# Side chains at the interface of a minibinder and NDUFA2

The starting design is a 93-residue minibinder that sets its second helix and first two strands against NADH dehydrogenase [ubiquinone] 1 alpha subcomplex subunit 2 (NDUFA2), from jawed vertebrates.

Target: MAAAVVRGIGSRLSGNLREVRLHLCQRSAASQGVREFVEQHYVTLKKANLEFPILIRECAEVQPKLWARYDFGREQSIPLDNLNSEQVAKALETLINRNPLK

Starting design: GLVEEVERALREVAEEVKGYKKVRLYLKLGDEKPRYILPGPPPSEEDLEYLLRDVRYELERARRELRPEDRWRVYAVDEEGNRVSKIREAPIQ

Modelled complex:
């Protein structure tokens, strides 16, 4: 569930993961789920993860994506096109639970 | 300093829009920087403190690349995208 993911992120963040970014468009249908996720869960997510930067980037016509930045400038992304809010939460859980690159 | 000014502006805008069910708070840095949003119901003072931590992080990283003549702006829009607050703005320096 999205709430369980939100509460668990702080305890799973390794020293390797430096920030997470959500890219979204305010108008496109492809970003509707990301917009709903942010509206529904962003404040709760920040409360559970005080020291971890969770950033929002809005751009016109941008493809919605979840970005993770790791040590040494490495980045990974998960596309969020046409996902609903629960699926966005699952993508976030997937990203934070990935093993660091070897 | 810059962080204190932007935080004060965000608090003032949040207070200004308390009557709305949903707003988006924007922080814009310079002319070419991505716009930042703080979406949802107008935040309580307590919730705003949590959101401001990411704003501070953003400002600390951004100020290395901003020029003194760049401007910051803070404002809120409603669900339809209409601006519903005054625009607070100043030069970075």
């Amino acid at each position: 569930m999205a709430a369980a993911v939100v509460r668990g992120i702080g305890s799973r963040l390794s020293g390797n993961l430096r920030e997470v970014r959500l890219h979204l468009c305010q108008r496109s249908a492809a970003s509707q789920g990301v917009r709903e996720f942010v509206e529904q869960h962003y404040v709760t997510l920040k409360k559970a993860n005080l020291e971890f930067p969770i950033l929002i980037r809005e751009c016109a016509e941008v493809q919605p994506k979840l970005w993770a930045r790791y040590d040494f400038g490495r980045e990974q992304s998960i596309p969020l096109d046409n996902l609903n809010s629960e699926q966005v939460a699952k993508a976030l859980e997937t990203l934070i639970n990935r093993n660091p690159l070897k | 300093g810059l962080v204190e000014e932007v935080e004060r502006a965000l608090r003032e805008v949040a207070e200004e829009v308390k009557g709305y069910k949903k707003v988006r708070l924007y922080l814009k840095l310079g002319d070419e920087k991505p716009r930042y949003i703080l979406p949802g119901p107008p935040p309580s003072e307590e919730d705003l403190e949590y959101l401001l931590r990411d704003v501070r992080y953003e400002l600390e990283r951004a100020r290395r690349e901003l020029r003194p003549e760049d401007r910051w702006r803070v404002y809120a829009v409603d669900e339809e995208g209409n601006r519903v607050s005054k625009i607070r703005e100043a030069p970075i320096q």

Along the binder's helix, D47, Y50, L51 and D54 face a target helix bearing Y42, V43, K46 and K47, while binder Y57 reaches target E19 and R69. The binder's second strand lies beside target I56, R57 and E58. Every structure here is modelled, and every effect on binding is a computed judgment of that interface, not a measurement. Substitutions always refer to the binder.

## 1. P39L, D54Q, Y57R

Together, P39L, D54Q and Y57R are predicted to diminish binding sharply. Originally, binder P39 touches target V38, binder D54 forms a salt bridge with target K46, and binder Y57 hydrogen-bonds to target E19 and R69. The variant cannot be placed reliably. Removing an acid and adding a base near positive target residues may be responsible.

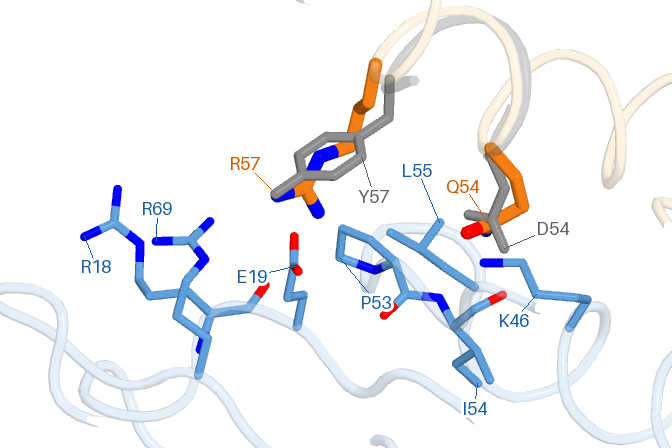
D54Q and Y57R overlaid on the earlier pose near target E19, K46 and R69, with old side chains gray, new ones orange and target residues blue. Here and below, any dashes link polar atoms that lie close in one sampled model; the text goes by what most predictions agree on, which may be fewer bonds.

## 2. I37T, R53M, D54A

With I37T, R53M and D54A, predicted binding is reduced. On the strand, threonine loses contact with target I56. On the helix, methionine still meets target L50 but cannot pair with target E51, and alanine gives up aspartate's bonds to target Y42, K46 and the I54 backbone. Any of these losses could contribute.

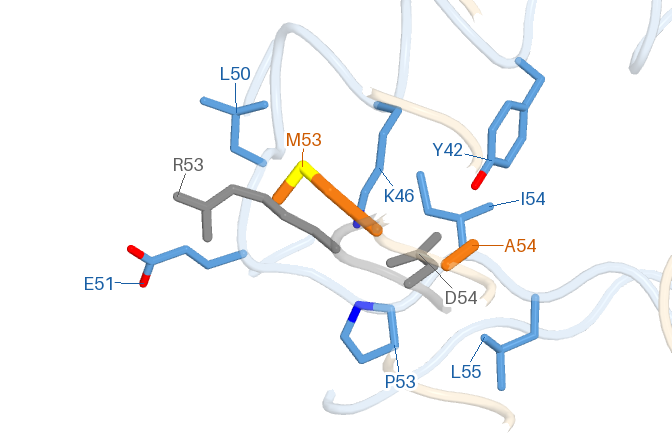
D54A and R53M beside target Y42, K46, L50 and E51.

## 3. Y36E, R53I, Y57N

The combination of Y36E, R53I and Y57N is predicted to be very harmful. It removes a strand tyrosine resting against target R57, the charge partner of target E51, and the ring covering target P53 and L55. No dependable arrangement emerges, though asparagine is probably too short to replace that ring.

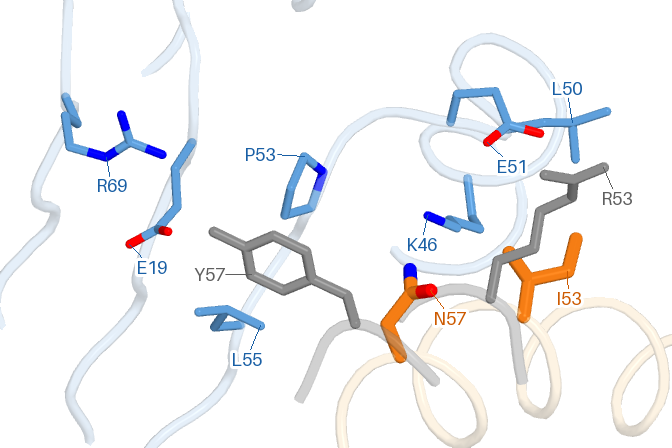
Y57N and R53I with target E19, E51, P53, L55 and R69.

## 4. R35K, I37N, D54E

Introducing R35K, I37N and D54E greatly reduces predicted binding. Beforehand, binder R35 only grazes the target, and binder I37 lies against target I56 and E58. The new contacts are uncertain. Glutamate preserves the charge at position 54, but its extra length may spoil the hydrogen-bond geometry, a possibility this variant does not isolate.

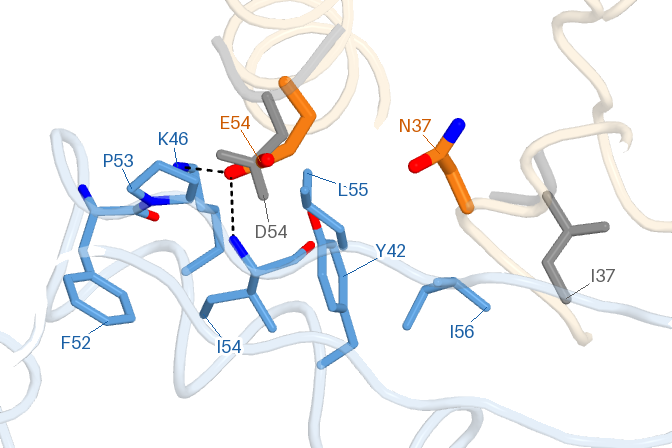
D54E and I37N near target Y42, K46, I54 and I56.

## 5. R61D

R61D leaves predicted binding essentially unchanged. This helix arginine sits near the like-charged target R69, whereas aspartate makes no lasting contact. The apparent repulsion therefore seems to cost little, and the starting design remains the best design so far.

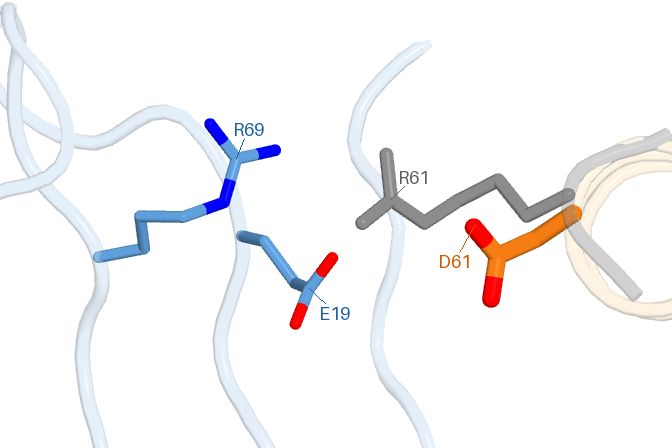
R61D beside target E19 and R69.

## 6. D47A

D47A is predicted to boost binding. The helix aspartate touches target V43 and forms a salt bridge with target K47, while alanine merely brushes V43. Nearby, binder Y50 gains contact with target K46, and binder D54 shifts its packing from target L55 to I54.

A small, helix-favoring residue may let its neighbors settle well enough to outweigh the lost charge pair. This variant becomes the best design so far.

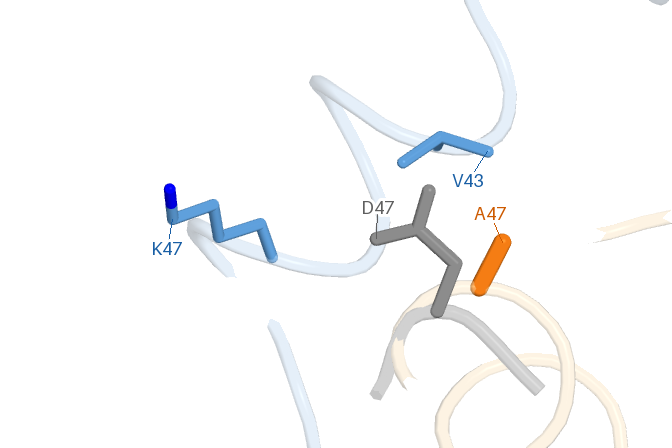
D47A opposite target V43 and K47.

## 7. D54L, Y57V

Predicted binding is greatly reduced by D54L and Y57V. Neither hydrophobic side chain can reproduce the helix's hydrogen bonds to target Y42, E19 and R69, and the variant finds no trustworthy placement. This patch appears to need polar partners as well as cover.

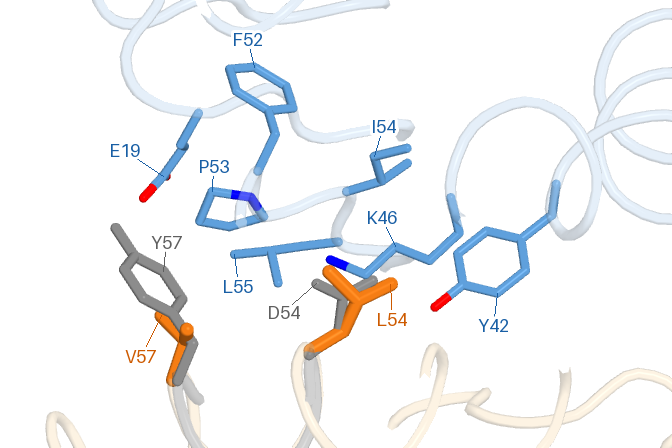
D54L and Y57V overlaid on the earlier pose, with target E19, Y42, K46 and L55.

## 8. L51A

On its own, L51A is predicted to be harmless. The helix leucine leans on target Y42, which alanine hardly reaches, while binder K33 picks up contact with target C59. Leucine's bulk seems dispensable, but without a gain the substitution is not carried forward here.

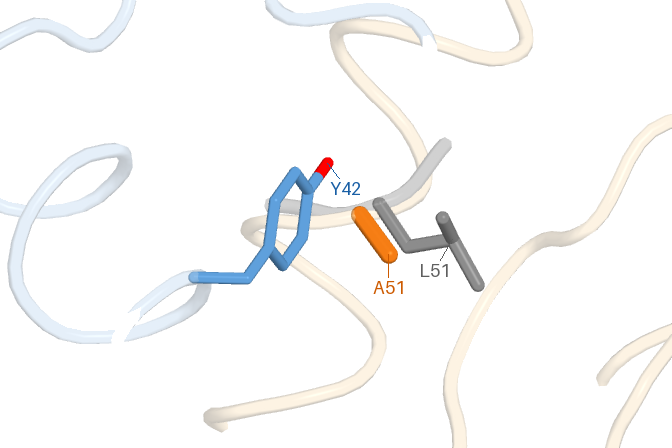
L51A next to target Y42.

## 9. D54F

The single substitution D54F is predicted to diminish binding severely. Aspartate pairs with target K46 and accepts hydrogen bonds from target Y42 and the I54 backbone. Phenylalanine's bulky ring can form none of these bonds, and no reliable complex is obtained.

Here position 54 is isolated. Variants carrying glutamine, alanine, glutamate or leucine there also fare worse, consistent with a need for a short, negatively charged side chain.

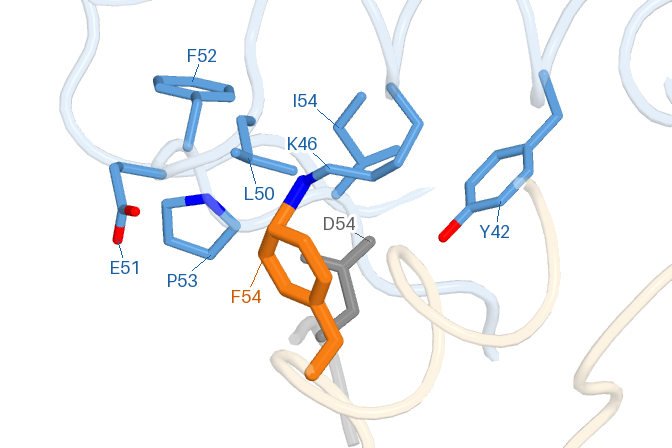
D54F among target Y42, K46, P53 and I54.

## 10. R24T, R61K

Pairing R24T with R61K improves predicted binding. On the first strand, threonine keeps arginine's contact with target Q26 and adds a hydrogen bond to it. On the helix, lysine forms a salt bridge with target E19, and its like-charged neighbor is now target R57 instead of R69.

Binder I37 also gains a backbone hydrogen bond with target I56, suggesting better strand pairing. Either substitution could be responsible, and both join D47A in the best design so far.

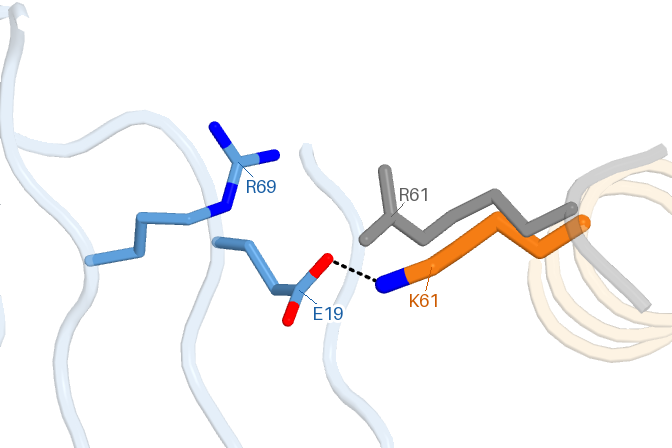
R61K near target E19 and R69.

## 11. T24R, L51A

T24R with L51A is predicted to be harmful. Arginine loses the hydrogen bond to target Q26, and the backbone bond to target I56 disappears, while alanine still touches target Y42. Since L51A alone is harmless in variant 8, T24R is the likelier cause, although the backgrounds differ.

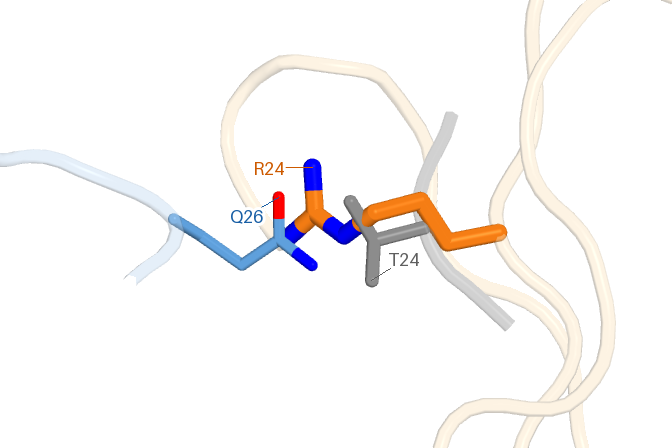
T24R beside target Q26.

## 12. Y50W, E80N

When Y50W accompanies E80N, predicted binding is reduced. Tryptophan keeps the helix tyrosine's contacts with target V43, K47 and L50 but loses target K46. In a binder loop, position 80 loses its backbone hydrogen bond to target R27. The larger ring may fit less well, but the two effects cannot be separated.

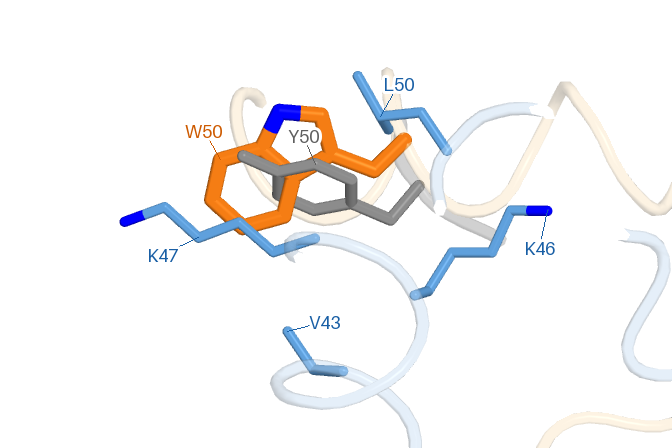
Y50W against target V43, K46, K47 and L50.

## 13. P39M, Y50W

P39M and Y50W together are predicted to be very harmful. Methionine retains proline's contacts with target R35 and V38 and also reaches target L24 and Q26. However, the backbone bond to target I56 is lost, and tryptophan again misses target K46. Proline may hold the strand in a useful shape, for which extra contacts do not compensate.

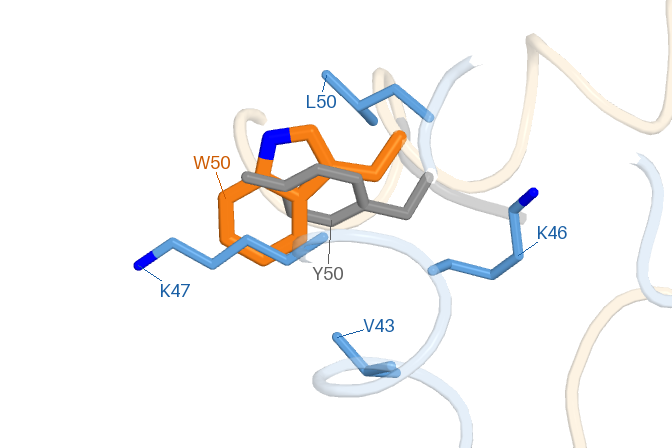
Y50W with target V43, K46, K47 and L50 around it.

## 14. K22R

Predicted binding is about the same with K22R. Either side chain at this loop position forms a salt bridge with target E39, so the two positive groups seem interchangeable. The best design so far keeps lysine.

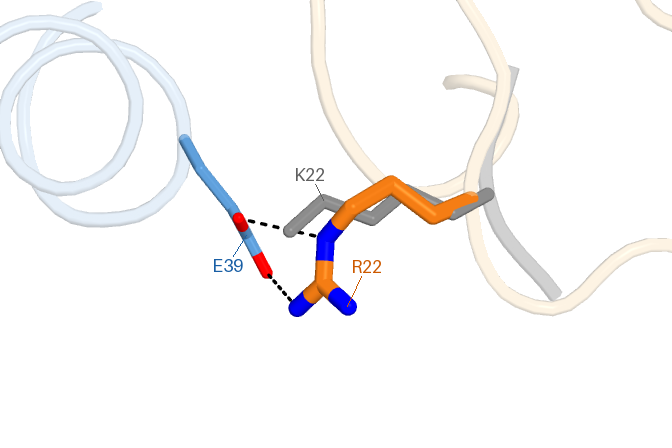
K22R facing target E39.

## 15. I37A, L51A, K61R

Combining I37A, L51A and K61R is predicted to boost binding. Binder A37 sheds isoleucine's contacts with target L24, R57 and E58 but keeps the backbone bond to target I56. Binder A51 still meets target Y42. Binder R61 gives up the salt bridge to target E19, and binder T24 loses its hydrogen bond to target Q26.

In exchange, binder R35 gains a backbone hydrogen bond and a salt bridge with target E58. Less bulk at position 37 may let the strands pair more fully, though no substitution can be credited alone. All three are kept.

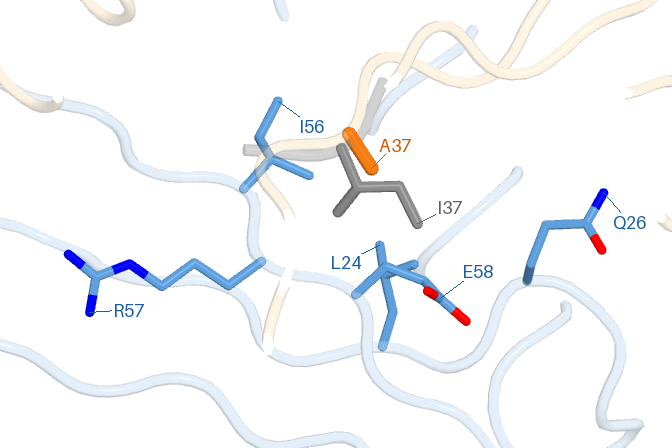
I37A near target L24, I56, R57 and E58.

## 16. R35N, P41Y, Y50D

The substitutions R35N, P41Y and Y50D greatly reduce predicted binding. Asparagine preserves the strand's backbone bond to target E58 but loses the salt bridge, and the loop tyrosine loses proline's contact with target E39. On the helix, aspartate pairs with target K47 and touches L50 but no longer covers K46. The new charge pair apparently cannot offset these combined losses.

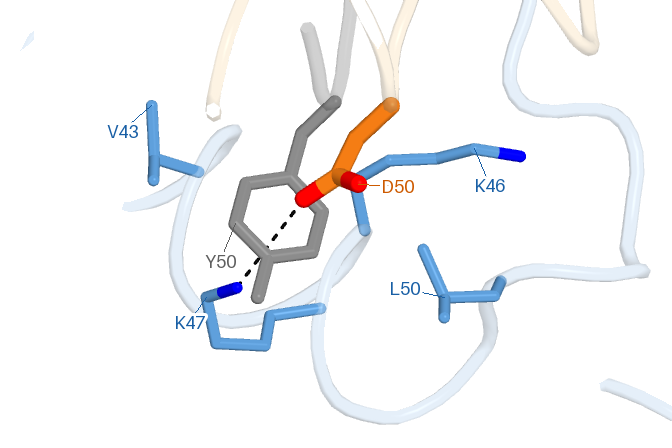
Y50D opposite target V43, K46, K47 and L50.

## What the target wants from a binder

The best design overall is variant 15, which differs from the start by R24T, I37A, D47A and L51A. Its predicted binding is greatly improved over the start, and its interface is modelled with confidence.

Final design: GLVEEVERALREVAEEVKGYKKVTLYLKLGDEKPRYALPGPPPSEEALEYALRDVRYELERARRELRPEDRWRVYAVDEEGNRVSKIREAPIQ

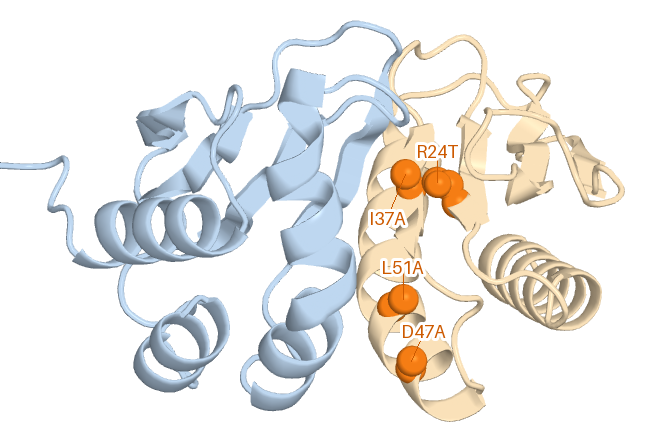
The final complex, with the target pale blue, the binder pale orange and side chains that differ from the start as orange spheres.

The predictions most clearly favor aspartate at binder position 54, where a short acid engages target Y42, K46 and the I54 backbone. They also favor keeping tyrosines on either side: binder Y50 covers target K46, K47 and L50, while binder Y57 rests on target P53 and L55 and bonds to target E19 and R69. Replacing these three residues is best avoided, although the evidence for the tyrosines comes only from combined substitutions. Alanine is favored over aspartate at binder position 47 and suffices at 51, while position 61 tolerates either charge.

Along the binder's second strand, the predictions favor backbone pairing with target I56 and E58, seen with arginine at 35, alanine at 37 and proline at 39. Around this core, the favored design places binder T24 by target Q26, and pairs binder K22, R53 and E58 with target E39, E51 and R57, respectively. Added bulk at binder positions 39 and 50 appears only in variants with reduced predicted binding, and an extra salt bridge is no guarantee of a predicted gain.